# Interface mutations in a minibinder against a YdhG-like protein

The target was a YdhG-like domain-containing protein from Mycobacteriaceae: MSDSPSAEFLAGLPADTRPIAERLISTIAGHAPFDVAVKWRQLTFAVDGDFDHWVCAVAATKRQVHLAFHFGSLLREPEVGFEPSESKYVRKLRYRSVEDVDEAVVRELVTQALEELPRFKG

The starting design was a 70-residue minibinder: QPDPENATPDERVVDQAVGLAEIFRGAYPDDPRLVELIRRLRAASARASSPEGYRNFVAVARELMDHLNQ

Computed backbone of the complex, before any changes:
Amino acid sequence: MSDSPSAEFLAGLPADTRPIAERLISTIAGHAPFDVAVKWRQLTFAVDGDFDHWVCAVAATKRQVHLAFHFGSLLREPEVGFEPSESKYVRKLRYRSVEDVDEAVVRELVTQALEELPRFKG
Amino acid sequence: QPDPENATPDERVVDQAVGLAEIFRGAYPDDPRLVELIRRLRAASARASSPEGYRNFVAVARELMDHLNQ
């Protein structure tokens, strides 16, 4: 039975981006227990039901997938580098193929985000 | 107790719109309504520190999401 927000999100993606999003979602969901919902057209991962201060989110467009961190500016920047942004806090990684997904980097960023969340909230 | 209509918004909630809208702007360059809504959202976010400014920000964000869901 496919009744989770993650499964519904994935079912709506084209073949080019679905495997990329699937790899990211599997890595994130396997790393920690999250509340999951679609917000801003993105599969959003939060803790304690607090979607105002979310941890990370997966967005897919026609040919690429982004992984966004709400307070990515507080995290140590990975070697691959975040996309340029005008946001104070939000940082994003861009993926154009499954091979671009480095699961260890994703897990490390999620770990850092969970550690920084209390400071970001307040 | 603050009036909900006049509540001061959390800057982190407002700031996310700037960062997330960058994804849609890049993905749909041929949609002039989306480009306009994103421009309005950025302008509204800059004024969202007051309750009135925040209400306008929320209204623009709603228009953007409605557009994206078409």

In the starting complex, binder helix 1 ran from target His53, Tyr89 and Phe120, past the target's Ser85–Val90 loop and Lys92, to target Ala59 and Thr61. Binder helix 3 met a loop bearing target Trp40 and Arg41. All structures and binding effects were computed rather than measured. Each variant was made from, and compared with, the current lead, meaning the best design at that point.

## Leu20Phe

With Leu20Phe, the binder was predicted to grip the target about as tightly as the starting design. In helix 1, leucine lay against target Trp40, Gln42 and Trp54, and phenylalanine kept all but Trp54. The site apparently accepted a larger hydrophobic group without rewarding it, and leucine was retained.

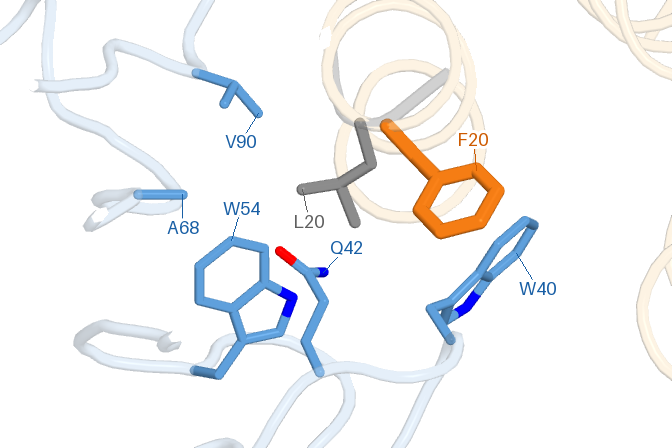
Leu20Phe, with the old side chain in gray, the new one in orange, and target residues including Trp40, Gln42 and Trp54 in blue. Only one of the repeated predictions is pictured each time, with dashes for its possible hydrogen bonds; the text goes by what most predictions agree on, which may be fewer bonds.

## Phe24Ala + Asn69Gln

Adding Phe24Ala + Asn69Gln was expected to weaken binding. The ring at position 24 of helix 1 had rested against target Arg41, whereas alanine only grazed target Gln42. In helix 3, position 69 lost its marginal contact with Arg41. Removing the ring plausibly left target surface uncovered, although the two effects were not separated. Neither mutation was kept.

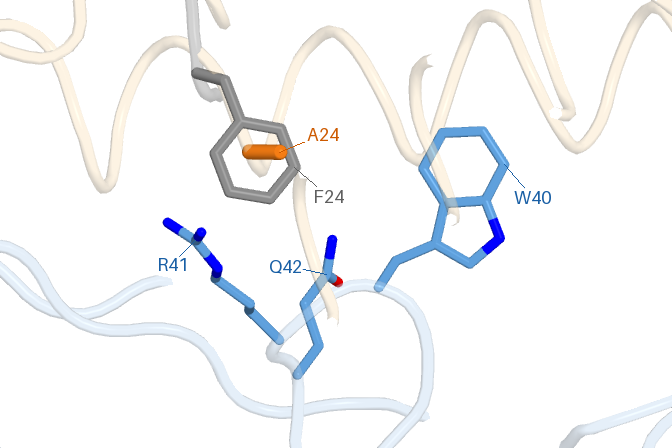
Phe24Ala beside target Trp40, Arg41 and Gln42.

## Glu11Asp + Arg25Asp

The modelled complex suggested that Glu11Asp + Arg25Asp tightened binding. In helix 1, the shorter Asp11 preserved the salt bridge to target Lys88 but gave up a hydrogen bond to target Tyr89. Loop position 25 had no stable target contact with either charge. Elsewhere, binder Gln16 gained packing against target Trp54 and a hydrogen bond to target His70, while binder Arg12 and Val13 lost contacts. Neither mutation could be credited alone, and the pair became the current lead.

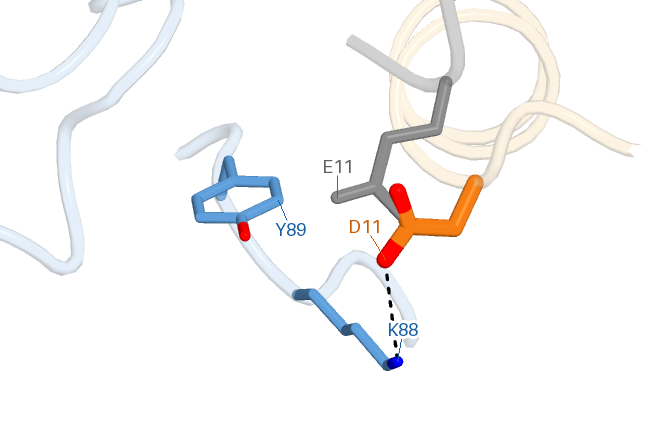
Glu11Asp beside target Lys88 and Tyr89.

## His67Gln

Once His67Gln was made, the predicted grip stayed about the same. This helix 3 position went from brushing target Arg41 to hydrogen bonding with it through the binder backbone, but binder Asp31 lost its salt bridge to that arginine. The changes may have offset each other, and histidine stayed.

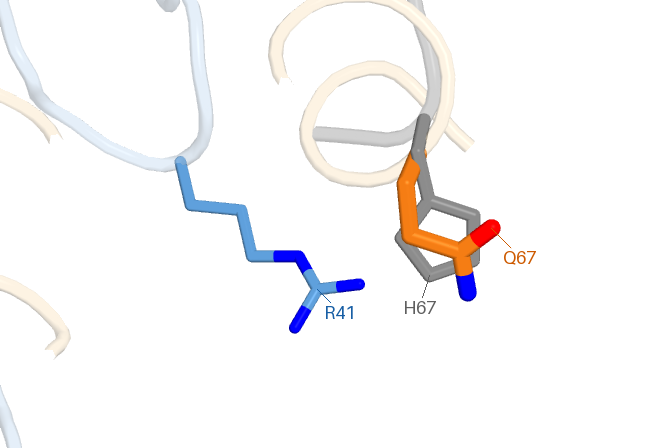
His67Gln beside target Arg41.

## Ser50Thr + Leu64Phe

Adding Ser50Thr + Leu64Phe was expected to make no appreciable difference. Neither loop position 50 nor helix 3 position 64 engaged the target consistently before or after, which probably explained the tolerance. The current lead was unchanged.

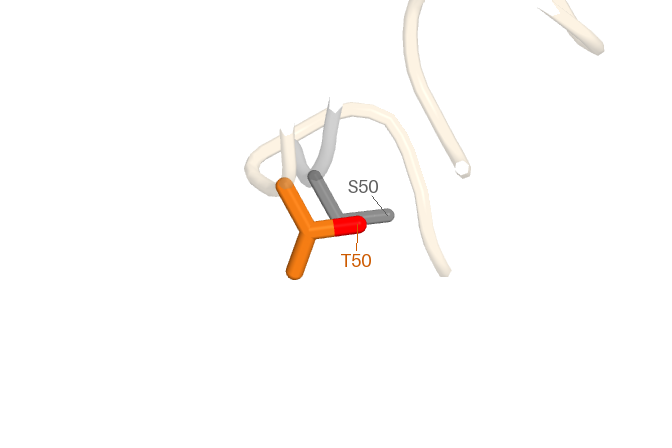
Ser50Thr, with no target residue close enough to be drawn.

## Asp25Val

In the model, Asp25Val loosened binding relative to the current lead. Neither side chain at this loop position held a target contact, so direct interactions did not explain the result. Among indirect changes, binder Phe24 lost contact with target Gln42 and Ala59, and binder Asp31 lost its salt bridge to target Arg41. Aspartate, which was kept, may have helped through loop geometry or longer-range electrostatics.

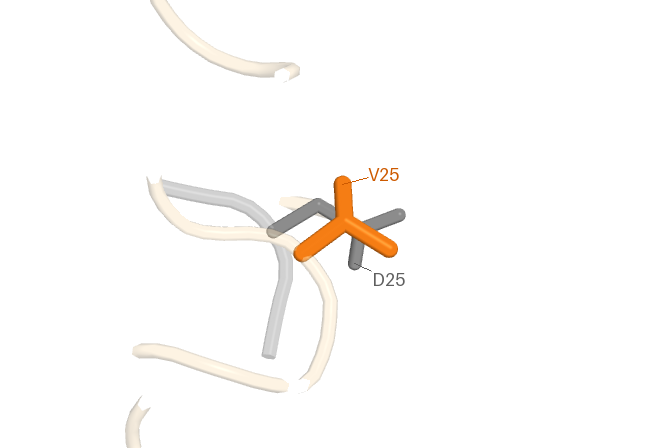
Asp25Val, with no target residue near enough to appear.

## Glu22Arg

With Glu22Arg, the binder was predicted to hold the target far more loosely. From helix 1, glutamate had hydrogen bonded to target Ser85 and the backbone of target Glu86, despite the nearby like charge. Arginine lost these bonds and only skimmed target Lys92. A long, positive side chain probably suited neither these hydrogen-bond donors nor the neighbouring lysine, and it was not adopted.

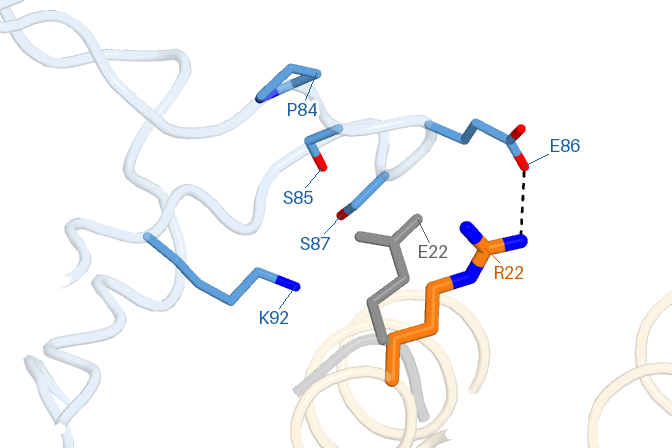
Glu22Arg beside target Ser85, Glu86 and Lys92.

## Gln1Gly + Phe24Tyr

Adding Gln1Gly + Phe24Tyr was expected to make binding tighter. The binder's N-terminal residue had no lasting target contact in either form. Phe24 had lain against target Arg41, Gln42, Ala59 and Thr61. Tyrosine kept the Thr61 contact and formed hydrogen bonds to target Gln42 and the backbone of target Trp40 and Arg41. Its hydroxyl offered a plausible explanation, although this variant did not isolate it. Both mutations entered the current lead.

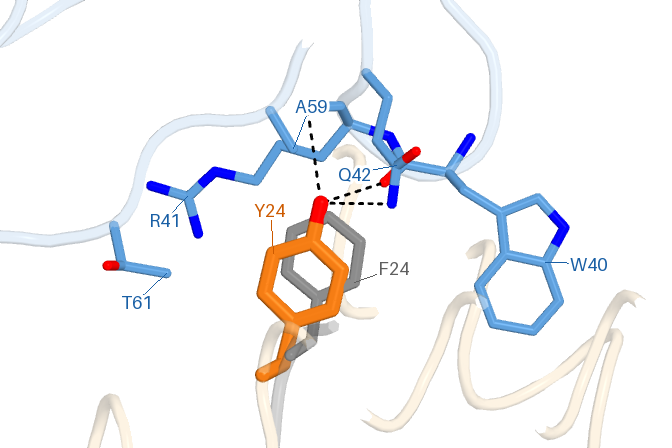
Phe24Tyr among target Trp40, Arg41, Gln42, Ala59 and Thr61.

## Gly19Ser

The modelled complex indicated that Gly19Ser tightened binding. Glycine in helix 1 had offered only a backbone hydrogen bond to target Lys92. Serine also bonded to Lys92 and reached target Val90, while binder Pro4 settled against target Leu74, Tyr89 and Phe120. A small polar side chain seemed to fill unused space while still satisfying the lysine. Ser19 was carried forward.

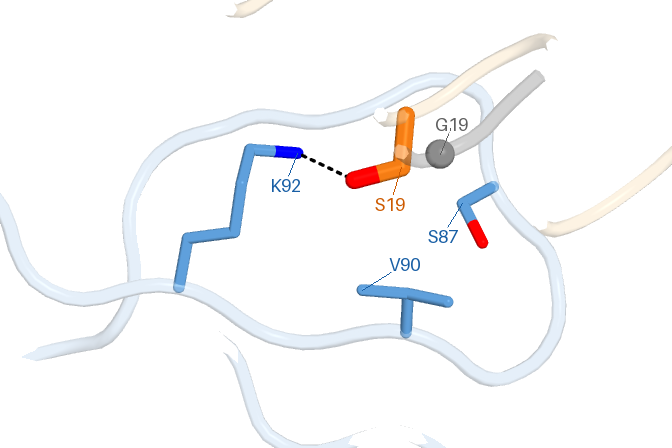
Gly19Ser beside target Ser87, Val90 and Lys92.

## Ser19Thr

After Ser19Thr, the computed grip roughly matched that of the current lead. Threonine maintained contact with target Val90 but lost the hydrogen bond to target Lys92. Filling this space may therefore have mattered more than that particular bond. Serine remained.

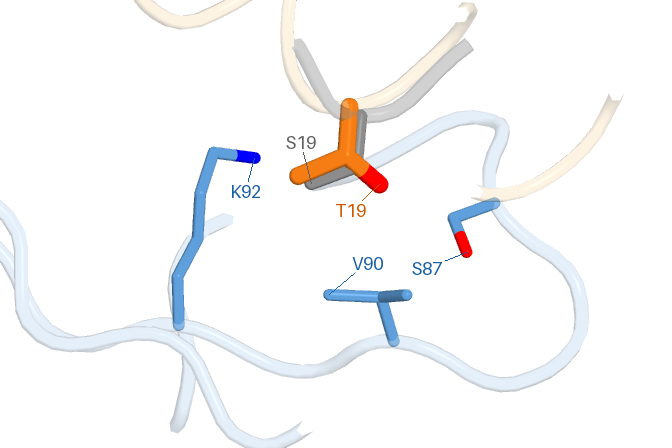
Ser19Thr beside target Ser87, Val90 and Lys92.

## Tyr24Phe + Tyr54Ala

Introducing Tyr24Phe + Tyr54Ala was expected to leave binding about the same. Phenylalanine lost the hydrogen bonds to the backbone of target Trp40 and Arg41 but lay against target Arg41, Ala59 and Thr61. Binder position 54, in helix 3, had no regular target partner either way. This cast doubt on the hydroxyl as the source of the earlier gain and suggested that the ring did most of the work at position 24. Both tyrosines were retained.

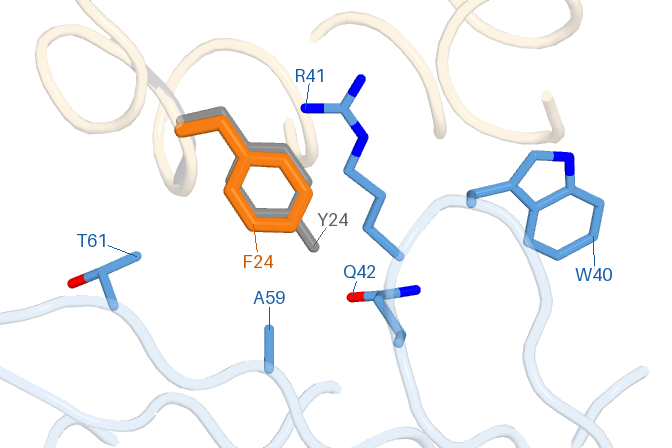
Tyr24Phe among target Trp40, Arg41, Gln42, Ala59 and Thr61.

## Tyr28Asn + Asp31Leu

The model suggested that Tyr28Asn + Asp31Leu did not appreciably change binding. In the loop after helix 1, Tyr28 had leaned on target Arg41 and Asp31 had formed a salt bridge with it. Both replacements made only glancing contact, so these interactions appeared dispensable. The pair was not carried forward.

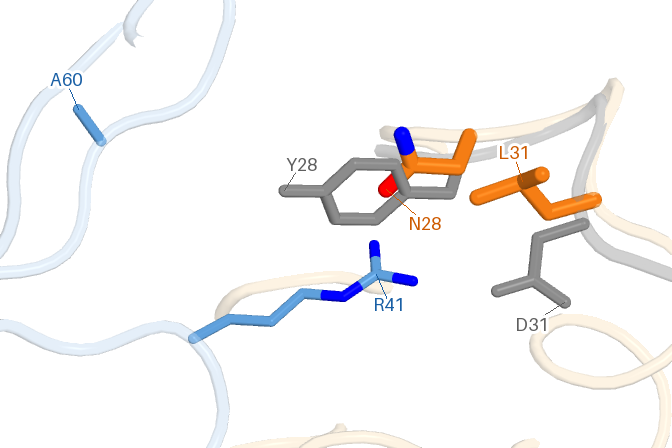
Tyr28Asn + Asp31Leu near target Arg41 and Ala60.

## Val18His + Glu22His

With Val18His + Glu22His, the binder was predicted to grip about as tightly as the current lead. In helix 1, His18 kept valine's contact with target Glu86 but not Ser87. His22 gave up glutamate's bonds to target Ser85 and Glu86, met target Glu83, and replaced a salt bridge to target Lys92 with packing and a hydrogen bond. Unlike arginine, neutral histidine can accept a hydrogen bond from lysine, which may explain the tolerance, though His18 could also have compensated. Neither was adopted.

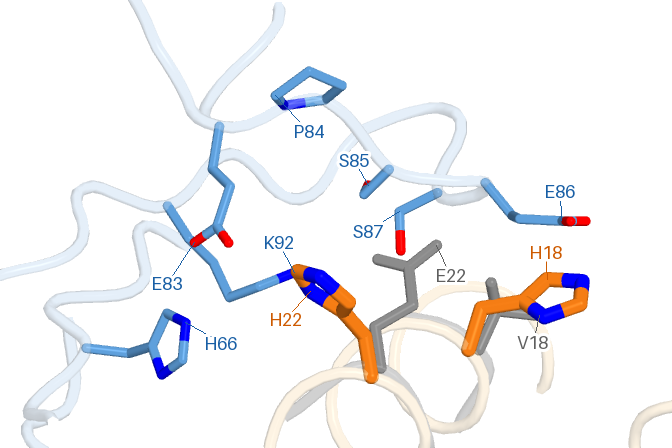
Val18His + Glu22His near target Glu83, Ser85, Glu86, Ser87 and Lys92.

## Asp3Trp

Adding Asp3Trp was expected to make binding much weaker. In the N-terminal loop, aspartate had only brushed target Tyr89, and tryptophan found no stable partner. However, binder Pro4 lost contact with target Leu74 and Phe120, and binder Glu5 with target Arg119. The bulky ring probably disturbed the loop that positioned these neighbours. Aspartate was kept.

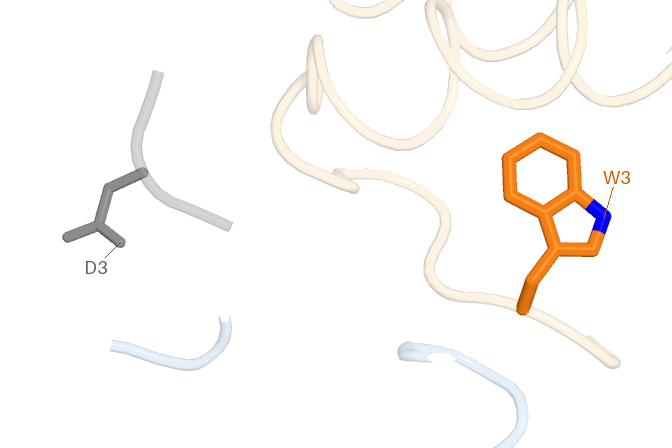
Asp3Trp, with the old binder laid onto the new pose and no target residue close enough to be drawn.

## Arg12Asn + Met65Ala

The modelled complex suggested that Arg12Asn + Met65Ala greatly loosened binding. In helix 1, asparagine exchanged arginine's packing against target Phe120 for a hydrogen bond to target His70. In helix 3, Ala65 still touched target Trp40, as methionine had. Binder Pro4 also left target Leu74, Tyr89 and Phe120. Shortening either long side chain could have reduced coverage of the target's aromatic rings, and the pair was set aside.

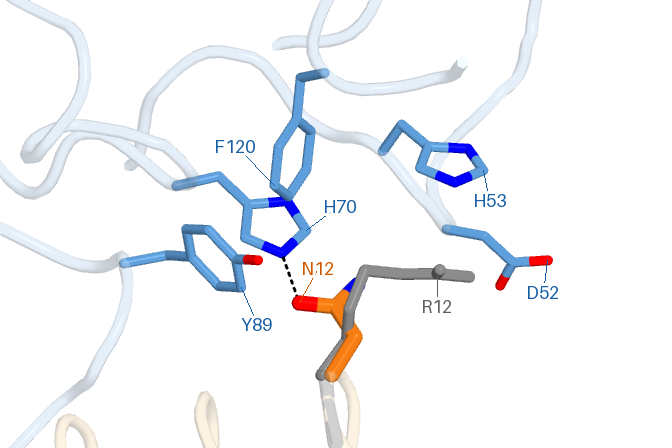
Arg12Asn among target Asp52, His53, His70, Tyr89 and Phe120.

## Glu22Asp + Leu68Gln

Once Glu22Asp + Leu68Gln was introduced, the predicted grip was far looser. Asp22 retained the salt bridge to target Lys92 but, apparently too short, lost the bonds to target Ser85 and Glu86. In helix 3, Gln68 gained hydrogen bonds to the backbone of target Val38 and Arg41 but surrendered leucine's contact with target Trp40. Binder Pro4 again lost its packing. Either mutation could have been responsible, and neither was kept.

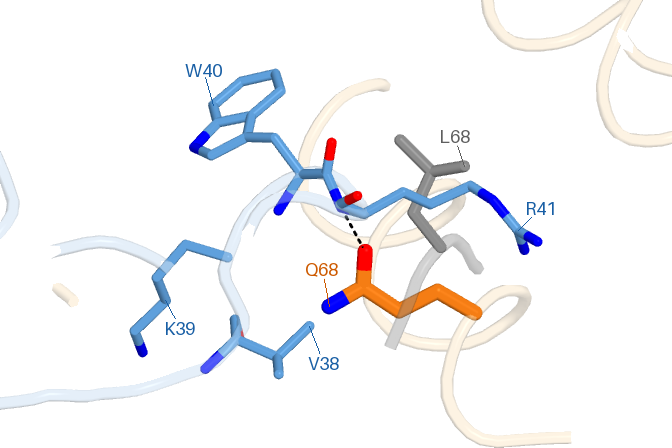
Leu68Gln beside target Val38, Lys39, Trp40 and Arg41, with the old binder laid onto the new pose.

## Asn69Leu

Adding Asn69Leu was expected to weaken binding sharply. Near the end of helix 3, asparagine had rested against target Trp40 and hydrogen bonded to its backbone. Leucine, whose side chain cannot form that bond, lay against target Arg41 instead. The binder shifted, and its distant Pro4 lost contact with target Leu74, Tyr89 and Phe120. Asn69 thus seemed to help set the binder's orientation, and it was retained.

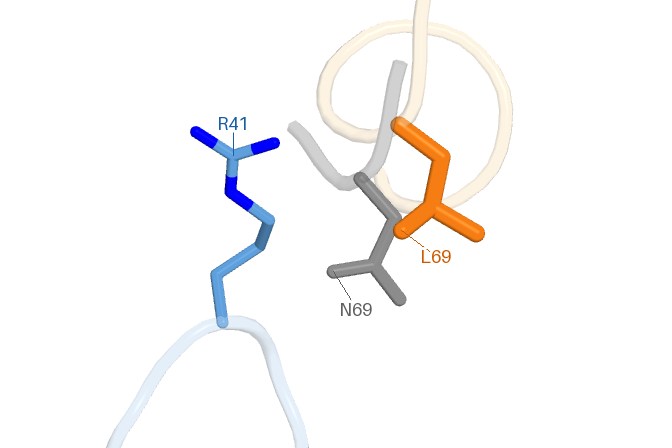
Asn69Leu beside target Arg41, with the old binder laid onto the new pose.

## Tyr28Asp + Arg33Glu

In the model, Tyr28Asp + Arg33Glu left binding essentially unchanged. Loop residue Asp28 replaced tyrosine's packing against target Arg41 with a salt bridge, while position 33 in helix 2 made no persistent target contact with either charge. A further acid near Arg41 apparently offered no net advantage, and the current lead stood.

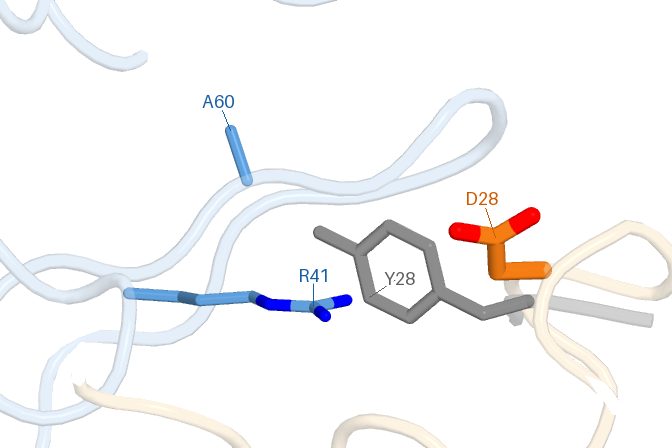
Tyr28Asp near target Arg41 and Ala60.

## The resulting design and the target's preferences

The best design overall carried Gln1Gly + Glu11Asp + Gly19Ser + Phe24Tyr + Arg25Asp and was predicted to bind far more tightly than the starting design, with a confidently modelled interface. Its sequence was: GPDPENATPDDRVVDQAVSLAEIYDGAYPDDPRLVELIRRLRAASARASSPEGYRNFVAVARELMDHLNQ

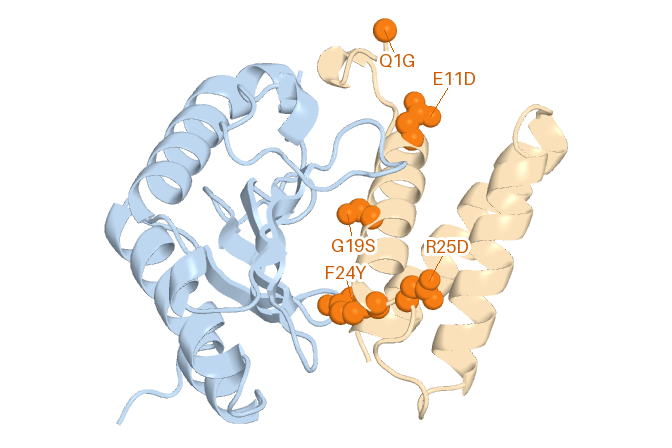
The final complex, with the target in pale blue, the binder in pale orange, and side chains that differ from the start as orange spheres.

The predictions favored a binder whose helix 1 met the target's Ser85–Val90 loop and Lys92 with polar side chains. Binder Asp15, never varied, bonded to the loop's backbone. Position 19 favored serine or threonine over glycine. Position 22 favored a hydrogen-bond acceptor with sufficient reach, namely glutamate or, alongside His18, histidine. Toward target Trp40, Arg41 and Thr61, leucine or phenylalanine served at binder position 20, and an aromatic ring appeared preferable at 24.

At the edges, the predictions favored Asn69 against the backbone of target Trp40, and an N-terminal loop that held Pro4 against target Leu74, Tyr89 and Phe120. Paired mutations suggested, less certainly, keeping the long Arg12 and the hydrophobic Met65 and Leu68 of the binder. Extra polar contacts with target Arg41 brought no evident benefit. The changes to avoid were arginine at binder position 22, leucine at 69, and hydrophobic replacements like those tried at Asp3 and Asp25, which lowered predicted binding even though these aspartates had little or no contact with the target.